Interviewer: The target is IcmL, a Legionella type IV secretion protein: MKKLLGTVCLVVSSYAMASTQTNYMFFQSDSQAQLVKNADSSYTLTLQNPPNYLSYFSDRPVRSTGLVSLSEFLKLWTDNSIKDNFKEVPPNVAFAMMPASGKQQNFVAVVSSPHYKNNEVSYKLAIIDKQTIQTGKMTHVDAFFDNIPWNPGGFGHSKE

The starting minibinder is: MELKKPKNRLGLEEFAEIRKESLEDFLYAVLKQYYKNKGYSDEEVEELAEERFEDILKDIEKKTEGSPGYSYVFKLIDYIAEILKKLQ

Here is the predicted structure of the unmutated complex.
């Protein structure tokens, strides 16, 4: 039986690219909400008595799940030390909402301008697809906030 | 460079295409947490989560056959939300 003698090559793999990428999804739900159409055809979604925590999932490279407080989550729109924060790159959010009609509506929007006041959080929604969206009281809202995957040479650097 | 696509203006179909795998991974992660909360061992958690995960994906594929591709992703969202609710 012969032993293989050789130099162990250090393999520089795609791990370096993956380790520079962080993609998070955040889940927020509420049992009471209001959806109002604005004059500019965007929408305002107001979650009433929102849960104090959101669930998150990091899809690379860690693949962990956990909880983040609503206050920490909202800093994603204001903290300038975070590269490509939600102010600079507002997230796509998948919504599943139950209007008074009892027929769930599903849509994707770009979400901006969060405000937290009086135990309510509101968001501005810009819906991309041409869809009929029912407004008014929502008895259930699920929101999956997302970030676009990191592209090589672009984001995460303070330059440009 | 090119490379600068509008990152955050995805519609239903593009969102679903790009995020399908991430949402499947999220479903798997919440399934593992569900079984951990039930008190199963780490090895049992992996086995139970994998089995339930495959059953859910088959169910979604069946229920969304012939529907637009984004329907699959919204069924994933429905399942994830349901399981997260049970964790509370």
């Amino acid at each position: 039986m012969k032993k293989l003698l050789g130099t162990v090559c250090l393999v520089v793999s795609s791990y370096a690219m993956a380790s520079t990428q962080t993609n998070y999804m955040f889940f927020q739900s509420d049992s009471q909400a209001q959806l109002v159409k604005n004059a500019d055809s965007s929408y305002t979604l107001t979650l009433q008595n929102p849960p104090n925590y959101l669930s998150y999932f990091s899809d690379r490279p860690v693949r962990s799940t956990g909880l983040v407080s609503l206050s920490e989550f909202l800093k994603l729109w204001t903290d300038n030390s975070i590269k490509d924060n939600f102010k600079e790159v507002p997230p796509n959010v998948a919504f599943a909402m139950m209007p008074a009609s009892g027929k769930q509506q599903n849509f994707v929007a770009v979400v901006s301008s969060p405000h937290y006041k009086n135990n309510e959080v509101s968001y501005k929604l810009a819906i991309i697809d041409k869809q009929t969206i029912q407004t008014g009281k929502m008895t259930h809202v699920d929101a999956f906030f997302d970030n676009i995957p990191w592209n090589p040479g672009g984001f995460g650097h303070s330059k440009e | 460079m090119e490379l600068k696509k509008p990152k955050n203006r995805l519609g239903l179909e593009e969102f679903a295409e790009i995020r399908k795998e991430s949402l499947e991974d999220f479903l798997y992660a919440v399934l593992k947490q569900y079984y951990k909360n039930k008190g199963y061992s780490d090895e049992e958690v992996e086995e139970l989560a994998e089995e339930r995960f495959e059953d859910i994906l088959k169910d979604i594929e069946k229920k969304t056959e012939g529907s637009p591709g984004y329907s699959y992703v919204f069924k994933l969202i429905d399942y994830i939300a349901e399981i997260l609710k049970k964790l509370q």

Where do they meet?

Designer: The binder's first and third helices cover target strands bearing Phe27, Phe57 and Phe144, while its N-terminal loop runs past target Asn92 and Ile128. Every structure and change in binding here is computed, not measured.

Interviewer: Each round swaps binder residues in the reference, the best design so far. Take Ile77 to Val, in the third helix, where isoleucine grazes target Ala94 and Phe144. Is binding tighter or looser?

Designer: Far looser, by prediction. Valine makes no steady contact and the binder shifts, so that extra carbon may help seat the helix.

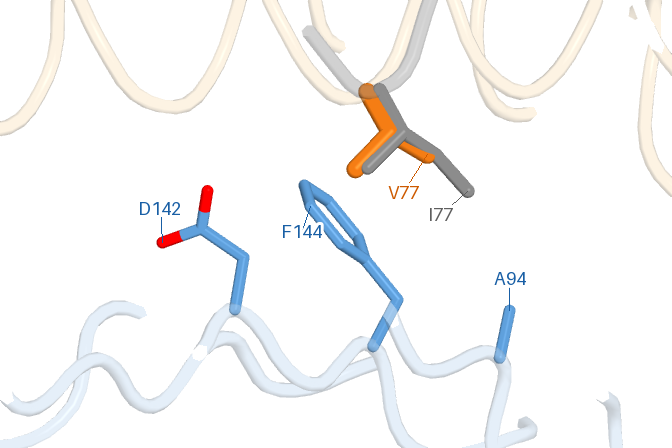
Ile77 to Val near target Ala94, Asp142 and Phe144, with the old side chain gray, the new orange and target residues blue. Only one of the repeated predictions is pictured each time, with dashes for its possible hydrogen bonds; the discussion ignores those that don't recur across predictions.

Interviewer: Asp25, in the first helix, rests against target Phe57. Would Asp25 to Pro bind less well?

Designer: Yes, much less well in the model, with no reliable placement. Proline lacks a backbone amide hydrogen and probably disrupts the helix.

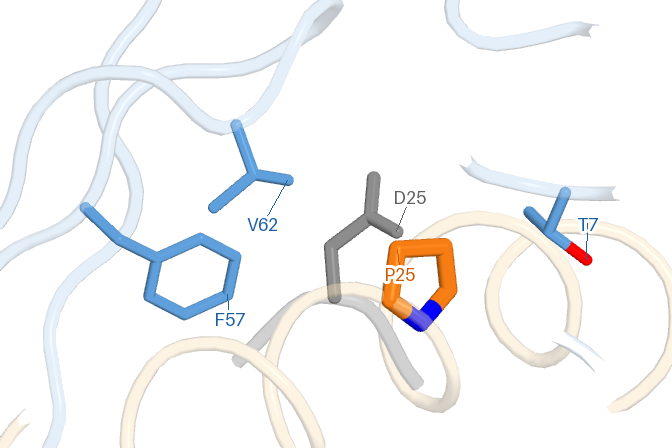
Asp25 to Pro, with target Phe57 and Val62.

Interviewer: Now Arg9 to Val, Leu23 to Ile and Phe26 to Trp. Arg9 touches target Ile128, Leu23 target Phe144, and Phe26 target Phe27, Phe57 and Phe144. Which binds more tightly, variant or reference?

Designer: The reference, as predicted. Valine and isoleucine keep those partners, and tryptophan reaches further, hydrogen-bonding to target Thr65. But binder Asn8 and Asp78 lose hydrogen bonds. No single swap can be blamed.

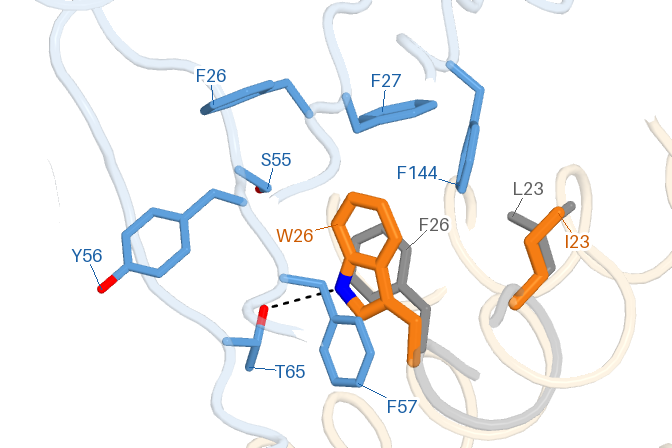
Phe26 to Trp and Leu23 to Ile, with target Phe27, Phe57, Thr65 and Phe144.

Interviewer: Next come Arg9 to Lys, Leu10 to Phe and Ala81 to Asp. Arg9 meets target Ile128, Leu10's backbone hydrogen-bonds to target Asn92, and Ala81 touches target Phe27. Does this variant hold on more tightly?

Designer: Seemingly not; its predicted grip loosens sharply. Both new loop residues only skim the target. Aspartate gains hydrogen bonds but sits near target Asp142, so repulsion may contribute.

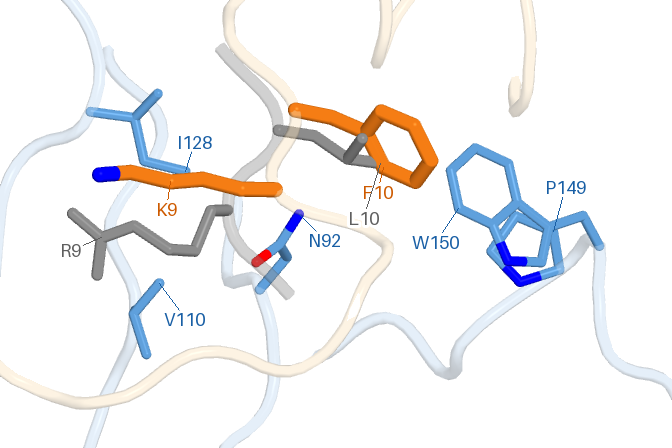
Leu10 to Phe and Arg9 to Lys, with target Asn92, Val110 and Ile128.

Interviewer: Leu12, in the first helix, contacts target Phe107 and Asp129. Does Leu12 to Phe make a stronger or weaker binder?

Designer: A much weaker one, computationally. The ring adds target Asn106 and Val108, but binder Asn8 and Phe15 lose contacts. Perhaps its bulk displaces its neighbours.

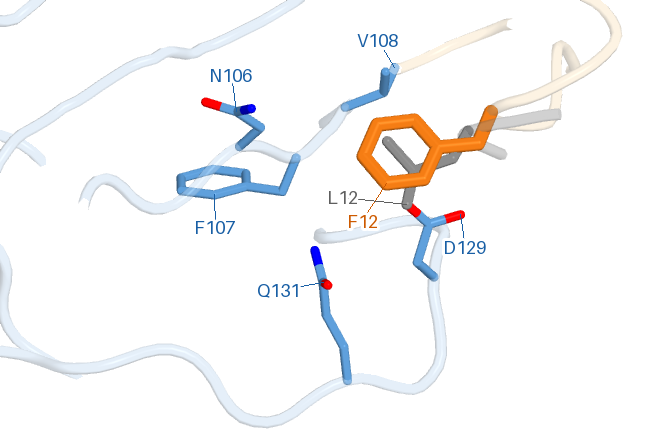
Leu12 to Phe, with target Asn106, Phe107, Val108 and Asp129.

Interviewer: Before I order Arg9 to Phe, at that loop contact with target Ile128, does it hurt binding?

Designer: Yes, predicted binding suffers badly. The binder finds no convincing position, leaving no contacts to explain why.

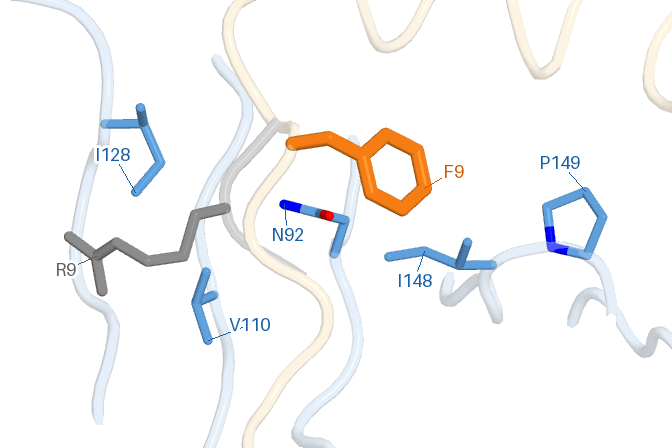
Arg9 to Phe, overlaid on the earlier pose, with target Asn92, Val110 and Ile128.

Interviewer: Ala81 sits in the third helix against target Phe27. Does Ala81 to Gly bind more tightly or more loosely?

Designer: More tightly, the model says, so it becomes the reference. Glycine hardly touches the target, but binder Lys4 gains a salt bridge to target Glu88, and Arg9 meets target Val110. Removing the methyl may let the helix settle.

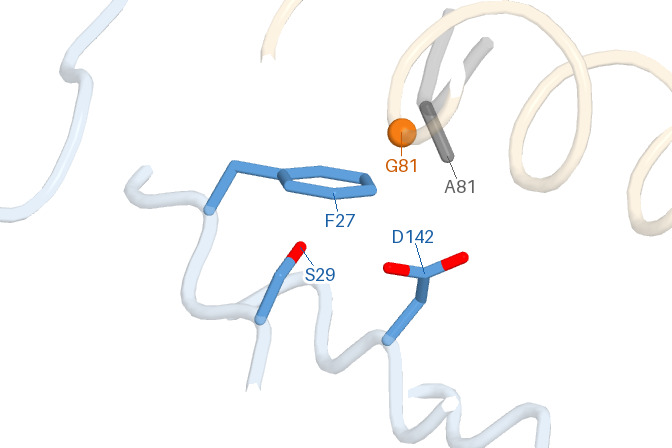
Ala81 to Gly, with target Phe27, Ser29 and Asp142.

Interviewer: Gly11, in the loop, brushes target Ile128 and Asp129. Would Gly11 to Thr bind less well?

Designer: No, it is expected to bind about as well. Threonine also just brushes them, apparently adding little. The reference stays.

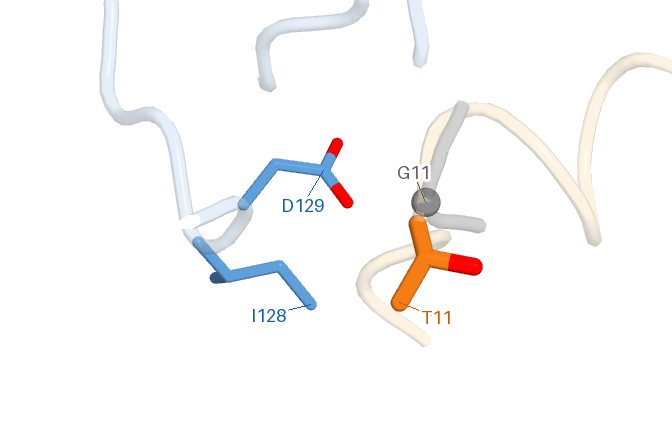
Gly11 to Thr, with target Ile128 and Asp129.

Interviewer: Lys85, in the third helix, hydrogen-bonds to target His140. Which binds more tightly, Lys85 to Ile or the reference?

Designer: Neither; the predictions look equivalent, and lysine stays. Isoleucine makes no lasting contact, suggesting the bond is dispensable.

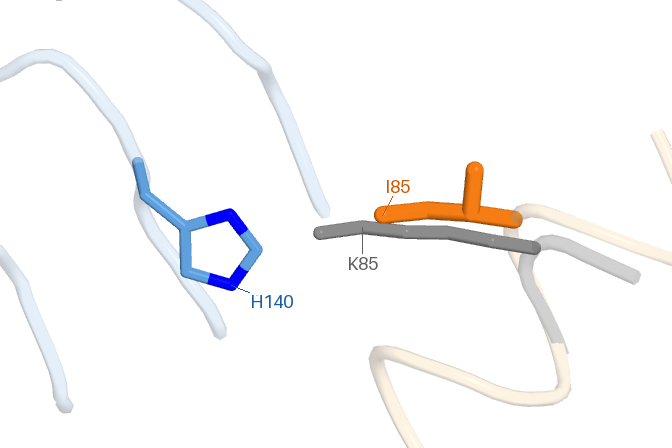
Lys85 to Ile, with target His140.

Interviewer: Leu10 lies against target Asn92, bonded through its backbone. Does Leu10 to Glu hold on more tightly?

Designer: Seemingly not; the modelled grip loosens. Glutamate still hydrogen-bonds to Asn92 but loses the packing and approaches target Asp146, which probably repels it.

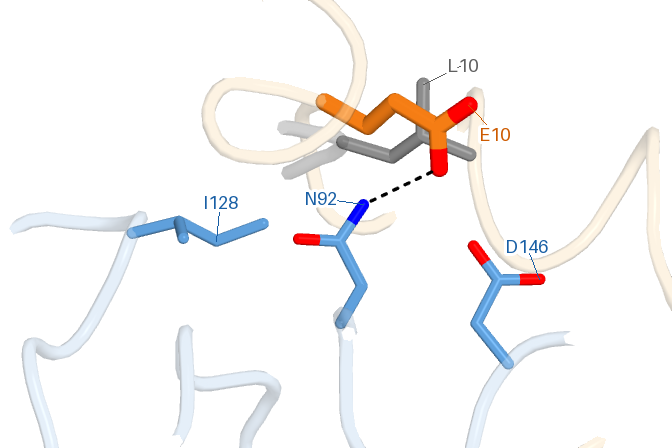
Leu10 to Glu, with target Asn92, Ile128 and Asp146.

Interviewer: Leu12 touches target Phe107, and its backbone bonds to target Asp129. Is Leu12 to Gln stronger or weaker?

Designer: Neither; predicted binding is equivalent, so leucine remains. Glutamine keeps the backbone bond and leans on target Val108. Given phenylalanine's result, a slim, flexible side chain may matter more than hydrophobicity.

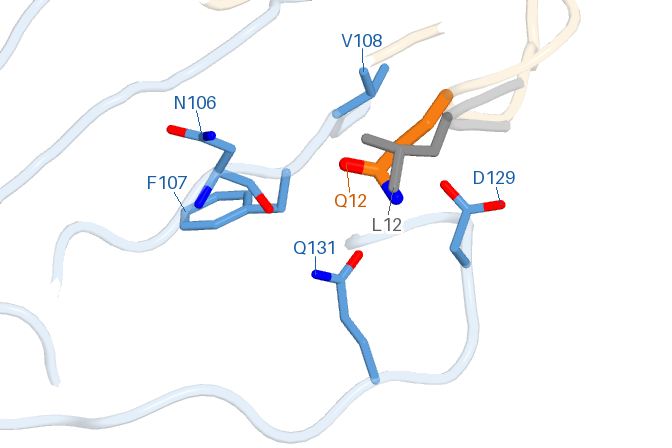
Leu12 to Gln, with target Phe107, Val108 and Asp129.

Interviewer: Phe15, in the first helix, nestles among target Asn92, Ala94, Val108 and Phe144. Does Phe15 to Trp hurt?

Designer: Yes, computed binding suffers. Tryptophan keeps those partners and hydrogen-bonds to target Asp146, but binder Leu10 loses its backbone bond to Asn92. The larger ring may crowd the loop.

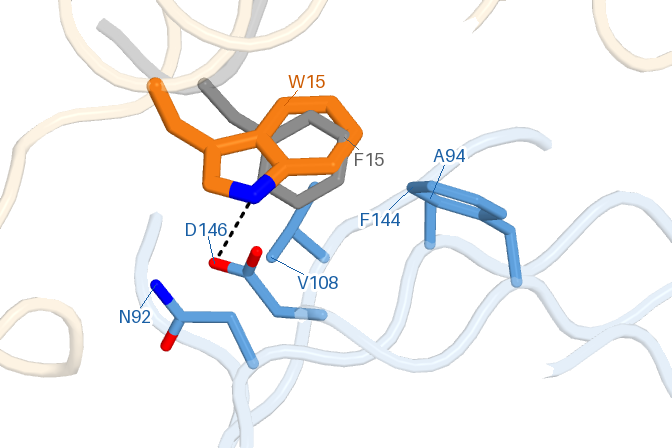
Phe15 to Trp, with target Asn92, Ala94, Val108, Phe144 and Asp146.

Interviewer: Consider Asp25 to Gln, Gln33 to Met and Leu84 to Tyr. Asp25 touches target Phe57 and pairs with target Arg63, Gln33 grazes target Thr65, and Leu84 meets target Phe27 and Ser55. Tighter or looser?

Designer: Far looser, in the prediction. The salt bridge disappears, and methionine still only grazes. Tyrosine bonds to target Tyr53's backbone, but the binder shifts and its Ile77 leaves target Phe27 and Phe144. Lost charge or added bulk could be responsible.

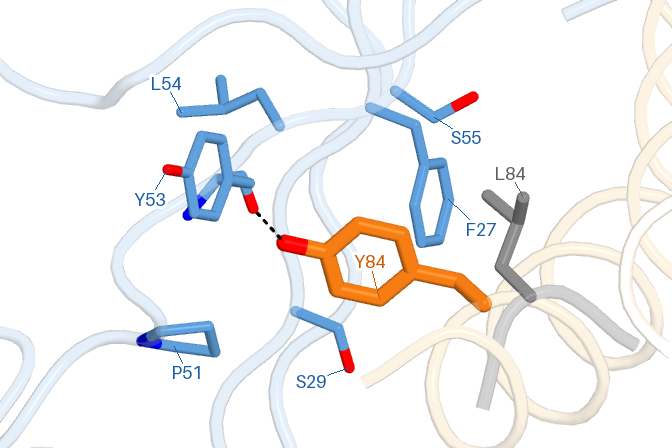
Leu84 to Tyr, with target Phe27, Ser29, Tyr53 and Ser55.

Interviewer: Then Phe15 to Leu, Arg19 to Leu and Phe74 to Ser. Phe15 fills the spot by target Ala94 and Val108, Arg19 salt-bridges target Asp146, and Phe74 covers target Ala94, Phe95, Asn106 and Phe107. Would this bind less well?

Designer: Yes, far less well by prediction, with no dependable pose. Losing the rings and the salt bridge together plausibly removes too much anchoring.

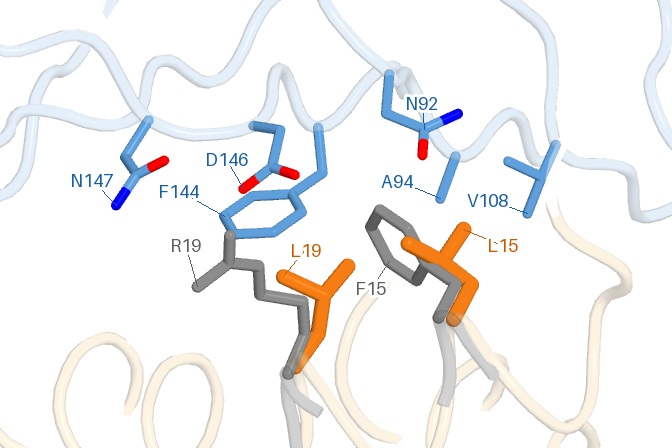
Phe15 to Leu and Arg19 to Leu, overlaid on the earlier pose, with target Ala94, Val108, Phe144 and Asp146.

Interviewer: How about Lys7 to Glu, Ile77 to Leu and Ile80 to Trp? Lys7 skims target Val89, both isoleucines touch target Phe27, and Ile77 also meets target Phe144. Which binds more tightly?

Designer: The reference, by a wide predicted margin. Glutamate makes no steady contact, and leucine trades Phe27 for target Ala94. Tryptophan stays on Phe27, but binder Phe26 loses it, perhaps through crowding. The swaps can't be separated.

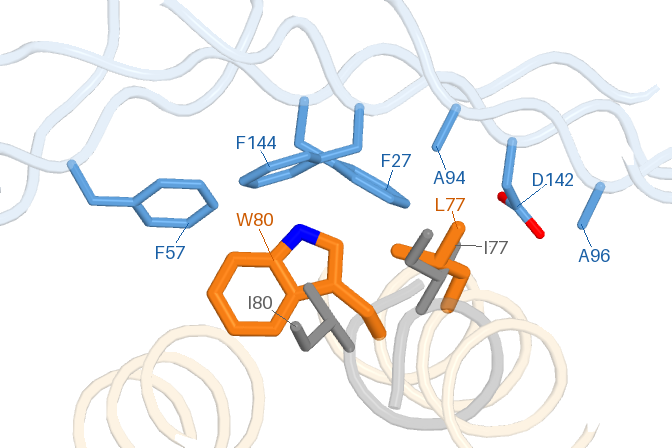
Ile77 to Leu and Ile80 to Trp, with target Phe27, Ala94 and Phe144.

Interviewer: Take Lys5 to Arg, Arg9 to Pro and Arg19 to Tyr. Lys5, in the loop, has no steady partner, Arg9 touches target Val110, and Arg19 pairs with target Asp146. Does this hold on more tightly?

Designer: Seemingly yes, in the model, and it becomes the reference. Arg5 hydrogen-bonds to the backbones of target Asp84, Val89 and Asn147. Pro9 lies on target Val110 and Ile128, possibly stiffening the loop. Tyr19 gives up the salt bridge but packs against target Met25 and Phe144 and bonds to Asn147. The swaps share the credit.

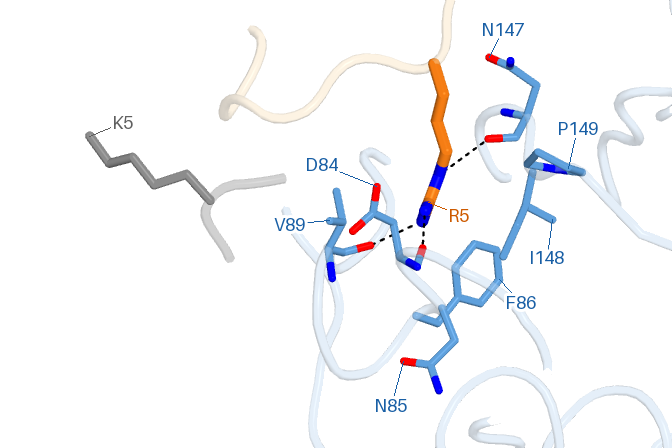
Lys5 to Arg, with the old binder overlaid on the new pose, beside target Asp84, Phe86, Val89 and Asn147.

Interviewer: Which design is best overall?

Designer: That one, carrying Ala81 to Gly, Lys5 to Arg, Arg9 to Pro and Arg19 to Tyr. It has a confidently modelled interface and is predicted to bind far better than the start: MELKRPKNPLGLEEFAEIYKESLEDFLYAVLKQYYKNKGYSDEEVEELAEERFEDILKDIEKKTEGSPGYSYVFKLIDYIGEILKKLQ

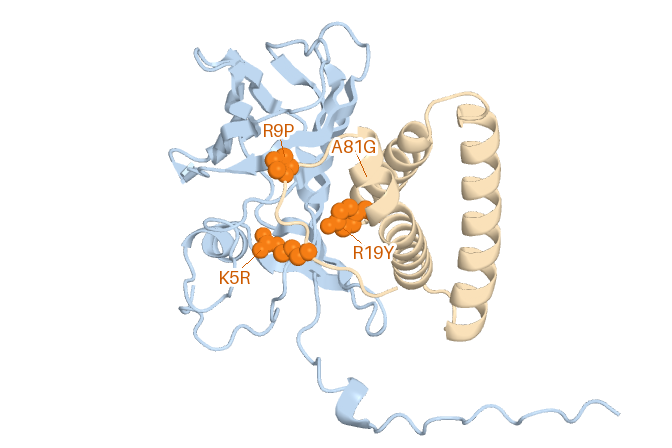
The final complex, target pale blue and binder pale orange, with changed side chains as orange spheres.

Interviewer: What does this target want from a binder?

Designer: The predictions favor closely fitted hydrophobic side chains over its strands: the binder's Phe15, Phe26 and Phe74, with Leu23, Ile77, Ile80 and Leu84, and glycine at 81. They favor keeping Asp25 beside the target's arginines, and backbone bonds from binder positions 10 and 12 to target Asn92 and Asp129. Arg5, Pro9 and Tyr19 are favored as a set, while positions 11 and 85 look tolerant.

They disfavor proline at 25, valine at 77, phenylalanine at 9 or 12, tryptophan at 15, and acidic residues at 10 and probably 81, near target aspartates. Extra contacts from a bigger side chain repeatedly come with losses elsewhere.